# Reshaping a minibinder against a CheW-like domain

A surface that mixes oily side chains with polar loops poses a chemical problem. Covering nonpolar groups releases water and favors association, but burying a polar group is costly unless it finds a new partner. The target here, a CheW-like domain-containing protein from Cyanophyceae, offered such a surface to an 82-residue helical minibinder. All structures and binding effects described here came from prediction, not measurement.

Target sequence: MSSTNLSTKLETLLPHLFNPQTIPGEPYLRFQLTSEISGVISMDKVQETIVIPSSQITPIPNMKGSFIGLMNGHHSIFSVFDFAQLLNLSASYSSSQLLHLIIVRLPFKNNSNESLLGLSVQQILGLTRLSQDSLEPLTKNVPQELLPVISGYFLNHEKQIFSFDLEKIITACF

Starting binder: QDLSIEDVEKAIKLFLEIIAPNQSKEQLKKIIETLKEIFLKQNNLEQFILFLKQFFKLNFGDFDAEDFKDIDDIMKFLERFQ

Folding the sequences together gives this model.
């Protein structure tokens, strides 16, 4: 009977509804930057994530090597860069023809206007919640290329997951 | 305030002469048509201005292009790069 199913469903869902509200931390997007480097970026900087064929990107010749091309989305046009190449890391470039893109919002410095920027990564891994209390300070065991663009790292089963800071990325890479 | 097709085409052509000099005639034609299609579908001067500001900041750095108001400002800006 539907009333029995409803009552059971409510009893199961009520603790769950309150538990998400009490879970500490902020939402982050997890991604794999290279085969060896995992990262997160705050979801408040992310417009969307998407996996698209590279043929949907319009290349322009004579651009820096990290520049992949131009993309149209959200009623705008914006640049797409290979994120590992922006950081002078070895990118695992494949002929798979699929790009995993993190589309981020960039504020201009004099107002609240925003534009978009595409960052191509090896793989988008999904959302997670992370507590600022868990953020480890920079250590000697961090690749030198990451130091200008991260605010620290989190530990997950002894693996470092680097916290990328969009404003630092813009300052260091552009 | 409205961008004419001719104004958009002039701006795109100048833009490409700056960023991709000495490209083949065929390659430039393809890029011009692609960019024209994207920008004319948007029919939005503000988005075109934001694109130019962002593109030049990200790819050429080191300048402030925040005072664009119309197509003439855009053309003057692009001429400084020739």
């Amino acid at each position: 009977m539907s009333s029995t199913n409803l009552s059971t469903k409510l009893e199961t869902l009520l603790p769950h509804l309150f538990n998400p509200q009490t879970i500490p931390g902020e939402p982050y997007l997890r991604f794999q930057l290279t085969s060896e480097i995992s990262g997160v970026i705050s979801m408040d900087k992310v417009q969307e994530t998407i996996v698209i064929p590279s043929s949907q990107i319009t290349p322009i010749p004579n651009m820096k090597g990290s520049f992949i091309g131009l993309m149209n989305g959200h009623h705008s046009i914006f640049s797409v860069f290979d994120f590992a190449q922006l950081l002078n890391l070895s990118a695992s470039y494949s002929s798979s023809q699929l790009l995993h893109l993190i589309i981020v919002r960039l504020p201009f410095k004099n107002n609240s206007n925003e534009s978009l920027l595409g960052l191509s990564v090896q793989q988008i891994l999904g959302l997670t919640r992370l507590s600022q209390d868990s953020l480890e300070p920079l250590t000697k065991n961090v690749p030198q290329e990451l130091l200008p663009v991260i605010s620290g790292y989190f530990l997950n089963h002894e693996k470092q997951i680097f916290s990328f800071d969009l404003e630092k990325i813009i300052t260091a890479c552009f | 305030q409205d961008l004419s097709i001719e104004d958009v085409e002039k701006a795109i052509k100048l833009f490409l002469e700056i960023i991709a000099p000495n490209q083949s005639k065929e390659q430039l034609k393809k890029i011009i048509e692609t960019l024209k299609e994207i920008f004319l579908k948007q029919n939005n001067l503000e988005q075109f201005i934001l694109f130019l500001k962002q593109f030049f900041k990200l790819n050429f750095g080191d300048f402030d292009a925040e005072d664009f108001k119309d197509i003439d400002d855009i053309m003057k800006f692009l001429e400084r790069f020739q």

Every mutation was made in the binder, and each variant was built on and compared with the incumbent, the best design up to that point.

## Isoleucine 19 to valine, alanine 20 to glycine, isoleucine 31 to valine, phenylalanine 39 to glutamine

Ile19, in helix 1, lay against the target's Ile60 and Met63. Ala20, in the following loop, and Ile31, in helix 2, met target Pro61, while Phe39 covered target Ile77.

These mutations likely made a looser binder than the incumbent, and no reliable pose emerged. Each removed nonpolar surface, so thinner packing was a plausible cause.

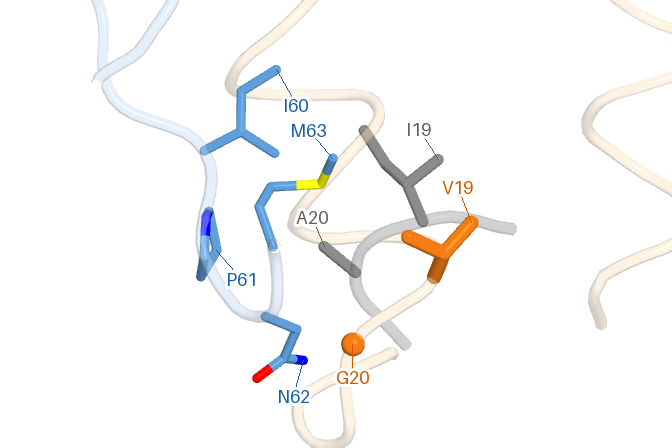
Isoleucine 19 to valine and alanine 20 to glycine, laid onto the earlier pose near target Ile60, Pro61, Asn62 and Met63, with old side chains gray, new ones orange and target residues blue. Each close-up shows one of several predicted models, with close polar atoms joined by dashes; the text goes by what most predictions agree on, which may be fewer bonds.

## Isoleucine 38 to alanine, asparagine 59 to leucine

Ile38, in helix 2, touched the target's Asn72 and Ile77. Asn59, in helix 3, rested on target Met63 and Phe67.

This variant went down as likely weaker than the incumbent, its placement uncertain. Alanine may have left a gap, or leucine, despite oily neighbors, may have fitted less well than the polar amide.

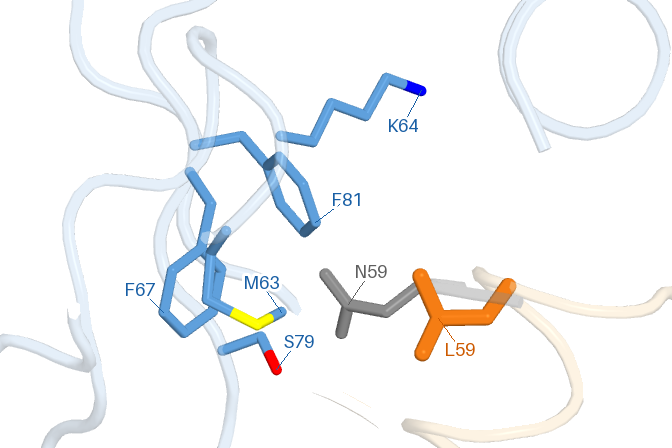
Asparagine 59 to leucine, with target Met63, Lys64, Phe67 and Phe81.

## Alanine 20 to lysine, isoleucine 38 to glutamine, leucine 58 to histidine, asparagine 59 to aspartate

Ala20, Ile38 and Asn59 held the contacts already described. Leu58, in helix 3, nestled against the target's Phe81 and Phe174 and made a backbone hydrogen bond to target Lys64.

The prediction flagged this set as probably looser than the incumbent and could not settle on a binding mode. Polar or charged groups facing a largely nonpolar surface may have lost water without compensation.

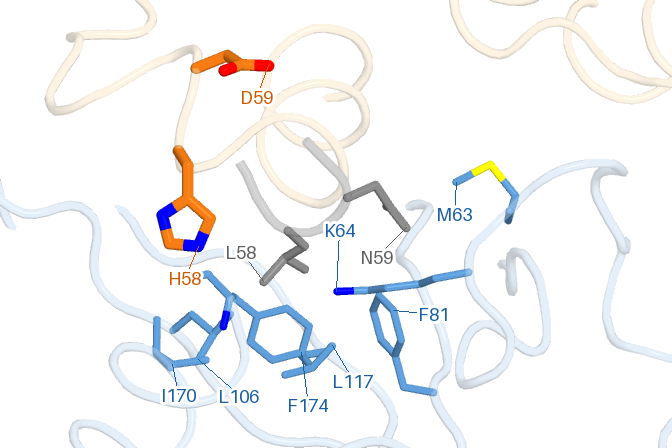
Leucine 58 to histidine and asparagine 59 to aspartate, laid onto the earlier pose near target Met63, Lys64, Phe81 and Phe174.

## Phenylalanine 15 to tryptophan, glutamine 27 to tryptophan, isoleucine 38 to leucine, phenylalanine 39 to valine

Phe15, in helix 1, grazed the target's Ile60, and Gln27, in helix 2, touched target Pro61. Ile38 and Phe39 both met target Ile77.

Predicted binding trailed that of the incumbent, with no dependable pose. The new side chains were all hydrophobic, so shape may have been the trouble, through crowding by tryptophan or loss of the Phe39 ring.

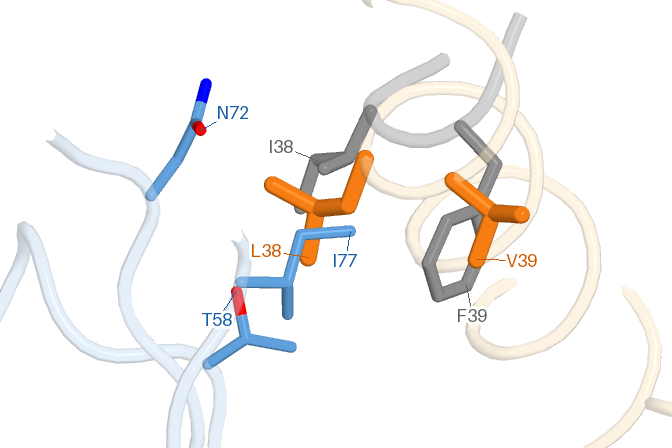
Isoleucine 38 to leucine and phenylalanine 39 to valine, with target Thr58, Asn72 and Ile77.

## Isoleucine 38 to valine, glutamate 46 to aspartate, glutamine 54 to methionine, lysine 57 to arginine

Ile38 sat against the target's Asn72 and Ile77. In helix 3, Glu46 had no lasting contact, Gln54 leaned on target Phe108 and hydrogen-bonded to target Ser115, and Lys57 brushed target Phe174.

The reading was a probable gain in affinity, and this variant became the incumbent with all four mutations. Val38 kept its contact with target Ile77, Asp46 stayed clear, and Arg57 skimmed target Phe108 and Ile170. Met54 gave up the hydrogen bond and packed against target Leu106 and Phe108. That nonpolar contact may have helped, but no mutation was tested alone.

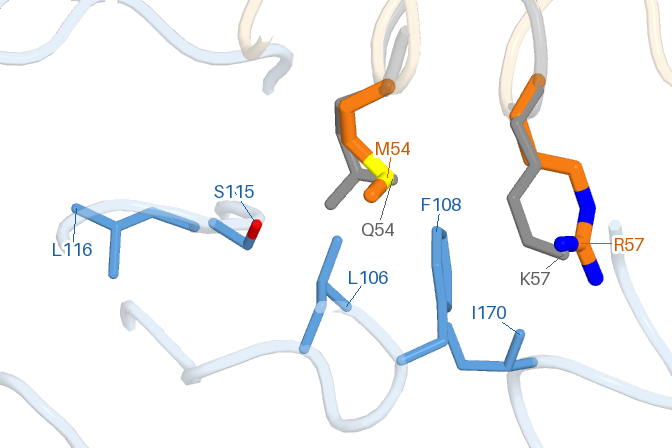
Glutamine 54 to methionine and lysine 57 to arginine, with target Leu106, Phe108, Ser115 and Ile170.

## Arginine 57 to lysine, leucine 58 to phenylalanine, asparagine 59 to tyrosine, phenylalanine 60 to isoleucine

Along helix 3, Arg57 lightly touched the target's Phe108 and Ile170, and Leu58 met target Phe81 and Phe174. Asn59 and Phe60 both lay on target Met63.

These mutations likely made a far looser binder than the incumbent, one that could not be placed with confidence. Adjacent new rings may have overfilled a closely packed region.

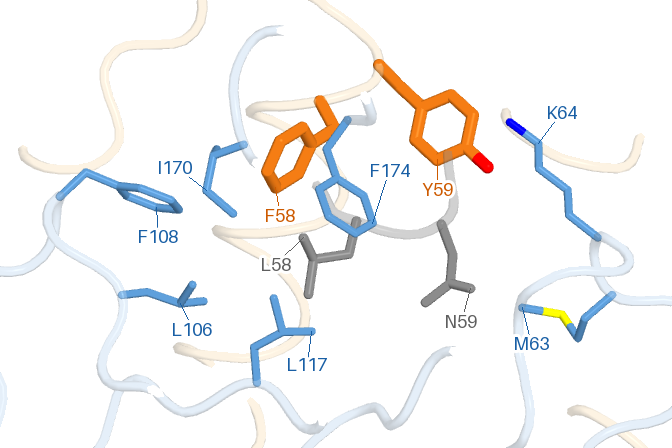
Leucine 58 to phenylalanine and asparagine 59 to tyrosine, laid onto the earlier pose near target Met63, Leu106, Phe108 and Phe174.

## Leucine 50 to glycine, leucine 58 to isoleucine

Leu50, in helix 3, now rested on the target's Lys109, while Leu58 remained against target Phe81 and Phe174.

The pair registered as likely weaker than the incumbent and gave no trustworthy pose. Glycine tends to destabilize helices, and isoleucine branches closer to the backbone than leucine, so either could have disturbed helix 3.

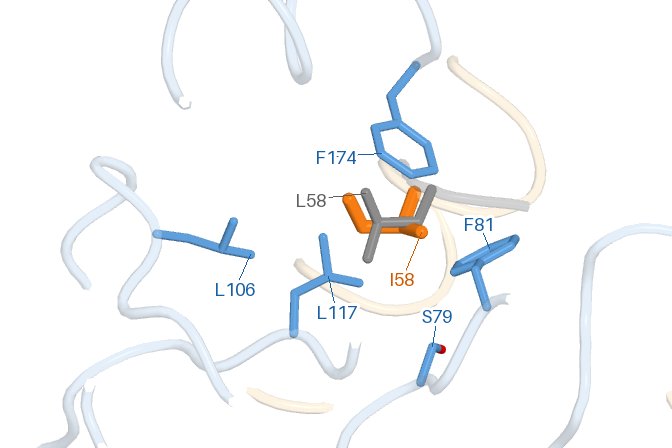
Leucine 58 to isoleucine, with target Phe81, Leu106, Leu117 and Phe174.

## Leucine 50 to isoleucine, asparagine 59 to tyrosine

Leu50 touched the target's Lys109, and Asn59 touched target Met63 and Phe67.

This variant was marked as probably much looser than the incumbent, with its position unresolved. Both variants carrying Tyr59 had dropped sharply, which suggested too little room for the ring, although Ile50 could have contributed.

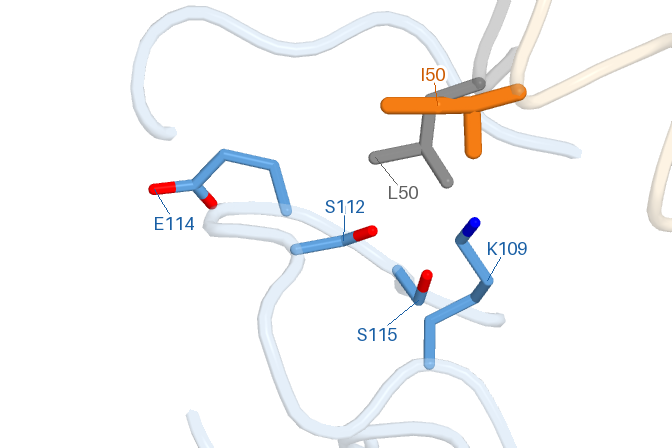
Leucine 50 to isoleucine, laid onto the earlier pose near target Lys109, Ser112, Glu114 and Ser115.

## Glutamine 47 to isoleucine, methionine 54 to aspartate

Gln47, in helix 3, made only glancing contact with the target's His75 and Ser76. Met54 lay against target Leu106 and Phe108.

Predicted binding far surpassed that of the incumbent, and both mutations were carried forward. Asp54 hydrogen-bonded to target Ser115, while Ile47 lightly touched target His75, Ser76 and Asn113. The pose shifted, restoring contacts of binder Ile19 with target Ile60 and binder Gln23 with target Pro61. A short carboxylate may have met the serine with less loss of flexibility than the original glutamine, though Ile47 and the shift could share the credit.

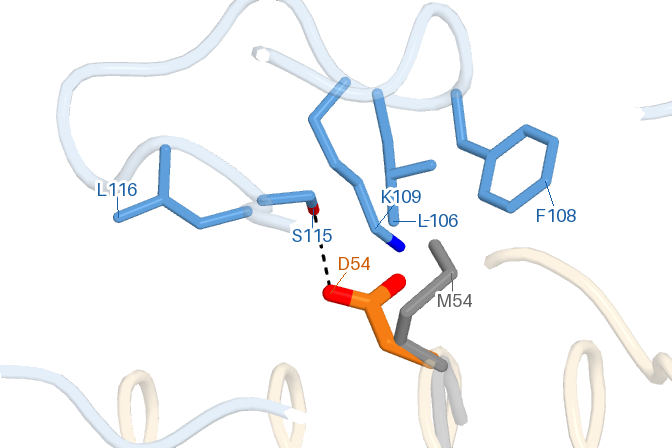
Methionine 54 to aspartate, with target Leu106, Phe108 and Ser115.

## Glutamine 42 to isoleucine, leucine 50 to aspartate

Gln42, in helix 2, grazed the target's His75. Leu50 now lay against target Asn113 and Ser115.

The verdict was a probable loss in affinity, so the incumbent stayed. Ile42 only brushed target Ile77, and Asp50 hydrogen-bonded to target Ser112. The binder moved, separating its Ile19 from target Ile60 and its Gln23 from target Pro61. An exposed hydrogen bond competes with water and may not have repaid the lost packing.

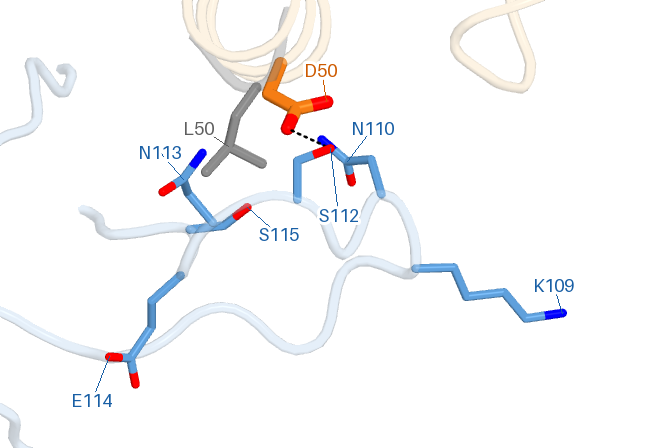
Leucine 50 to aspartate, with target Ser112, Asn113 and Ser115.

## Threonine 34 to arginine, glutamate 37 to lysine, leucine 50 to aspartate, aspartate 54 to valine

In helix 2, Thr34 hydrogen-bonded to the target's Thr58, and Glu37 skimmed target Asn72. Leu50 touched target Asn113 and Ser115, and Asp54 bonded to that serine.

These mutations likely made a looser binder than the incumbent. Arg34 lay on target Pro59, Lys37 found no steady partner, and Asp50 bonded to target Ser112 and Asn113. Val54 met target Phe108 but could not hydrogen-bond through its side chain, and binder Leu58 left target Phe81. Weaker seating of helix 3 was one possible explanation.

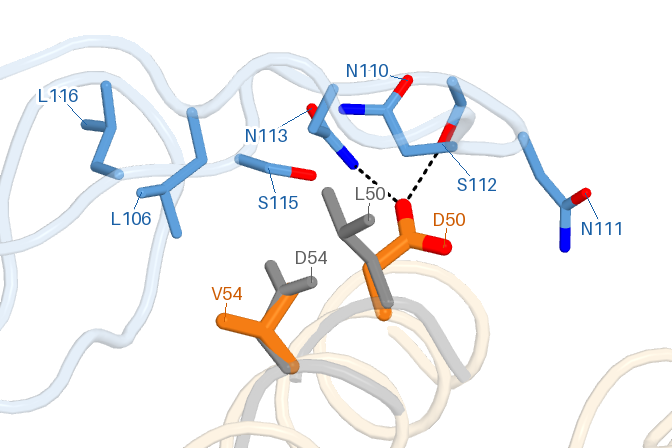
Leucine 50 to aspartate and aspartate 54 to valine, with target Leu106, Ser112, Asn113 and Ser115.

## Glutamine 23 to histidine, leucine 35 to glutamine, phenylalanine 55 to tyrosine, leucine 58 to tryptophan

Gln23, in a loop, met the target's Pro61, and Leu35, in helix 2, grazed target Leu70 and Ile77. Phe55, in helix 3, sat among target Ile60, Met63, Phe67 and Leu70, with Leu58 against target Phe81 and Phe174.

The variant went down as likely far weaker than the incumbent, without a credible pose. Tyrosine may have buried an unpaired hydroxyl, and tryptophan may have been too large for leucine's place.

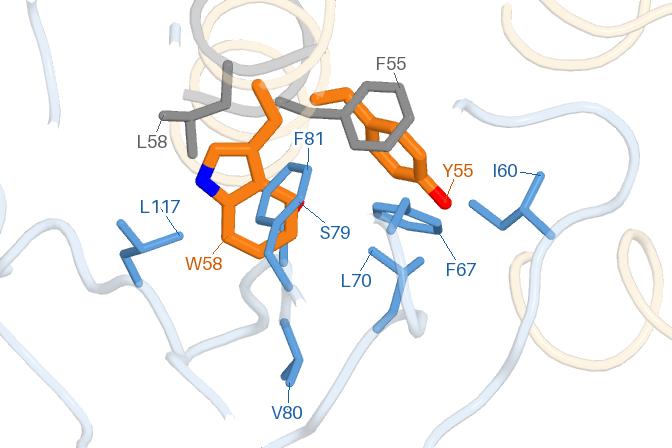
Leucine 58 to tryptophan and phenylalanine 55 to tyrosine, laid onto the earlier pose near target Ile60, Phe67, Leu70 and Phe81.

## Glutamine 23 to lysine, leucine 50 to aspartate

Gln23 rested on the target's Pro61, and Leu50 on target Asn113 and Ser115.

The prediction flagged this pair as probably indistinguishable from the incumbent, which was retained. Lys23 hydrogen-bonded to the backbone of target Asn62, and Asp50 made hydrogen bonds along target Asn111, Ser112 and Asn113. As the pose shifted, binder Ile19 lost target Ile60 and binder Thr34 lost its bond to target Thr58. Gains and losses apparently canceled.

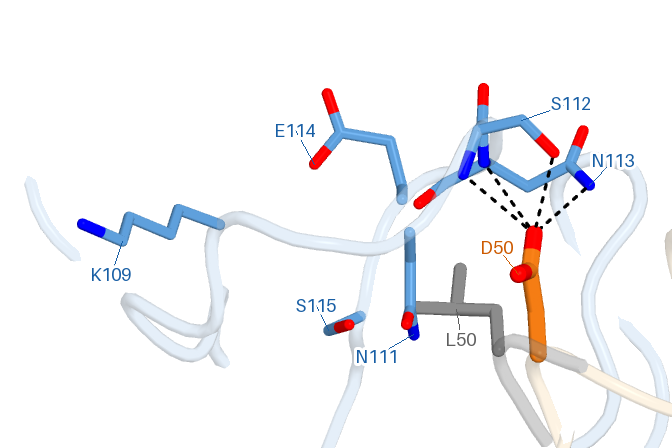
Leucine 50 to aspartate, with target Asn111, Ser112, Asn113 and Ser115.

## Glutamine 23 to isoleucine, isoleucine 31 to glutamine, leucine 50 to tryptophan, aspartate 54 to glutamate

Gln23 touched the target's Pro61, and Ile31 touched target Thr58 and Ile60. Leu50 and Asp54 both engaged target Ser115.

Predicted binding fell far behind that of the incumbent, and no convincing complex formed. Glutamate kept the charge but changed the reach, tryptophan added bulk, and glutamine made a packing position polar. Any of these could have mattered.

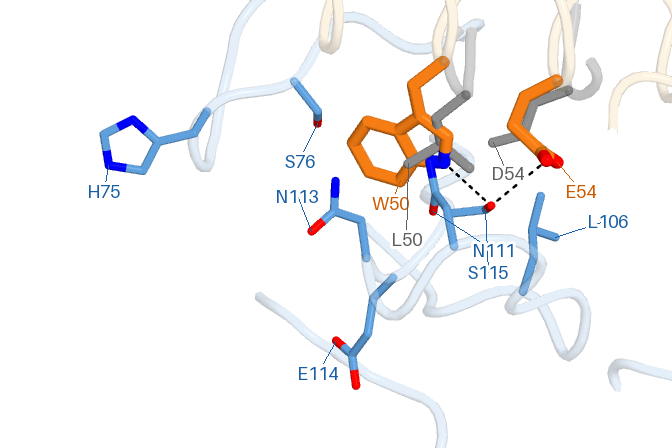
Leucine 50 to tryptophan and aspartate 54 to glutamate, with target Leu106, Asn113, Glu114 and Ser115.

## Serine 4 to lysine, threonine 34 to alanine

Ser4, in a loop near the binder's N-terminus, had no lasting target contact. Thr34 packed against and hydrogen-bonded to the target's Thr58.

The reading was a probable gain in affinity, and both mutations were kept. Lys4 made no steady contact, and Ala34 only grazed target Thr58. The pose shifted: binder Ile19 and Ile31 left target Ile60, and binder Leu35 took up that contact. Ile19 gained a backbone hydrogen bond to target Asn62, and Ile31 met target Pro61. Small, helix-favoring alanine may have let helix 2 settle differently, though an effect of Lys4 could not be excluded.

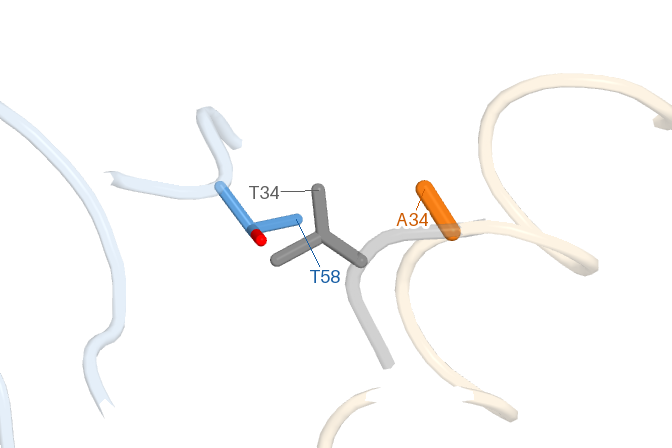
Threonine 34 to alanine beside target Thr58, with the earlier binder laid onto the variant's pose.

## What this target wants from a binder

That last variant was the best overall, with a confidently modelled interface and predicted binding far better than the starting design's. It carried Lys4, Ala34, Val38, Asp46, Ile47, Asp54 and Arg57.

Final binder: QDLKIEDVEKAIKLFLEIIAPNQSKEQLKKIIEALKEVFLKQNNLDIFILFLKDFFRLNFGDFDAEDFKDIDDIMKFLERFQ

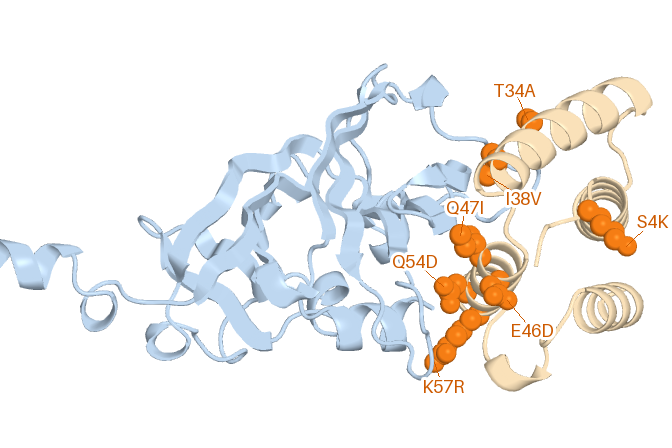
The final complex, with the target pale blue, the binder pale orange and side chains that differ from the start as orange spheres.

The predictions favored a closely fitted hydrophobic center. Binder Phe55 covered the target's Ile60, Met63, Phe67 and Leu70, while binder Phe39 and Phe51 covered target Leu70 and Ile77. Binder Leu58 met target Phe174, and binder Asn59 and Phe60 met target Met63. Every variant that replaced Phe39, Phe55, Leu58 or Asn59 was predicted to bind less well, though always alongside other mutations.

Around that center, they favored compact side chains at binder positions 34 and 38, nonpolar ones at 31, 35 and 47, and a short hydrogen-bond acceptor at 54 facing target Ser115. They weighed against rings at 58 or 59, a hydroxyl at 55 and stripping nonpolar surface from the contacts with target Ile60 and Pro61. They also favored keeping leucine at 50, where aspartate added hydrogen bonds to the target's polar loop but never appeared in a variant predicted to bind more tightly.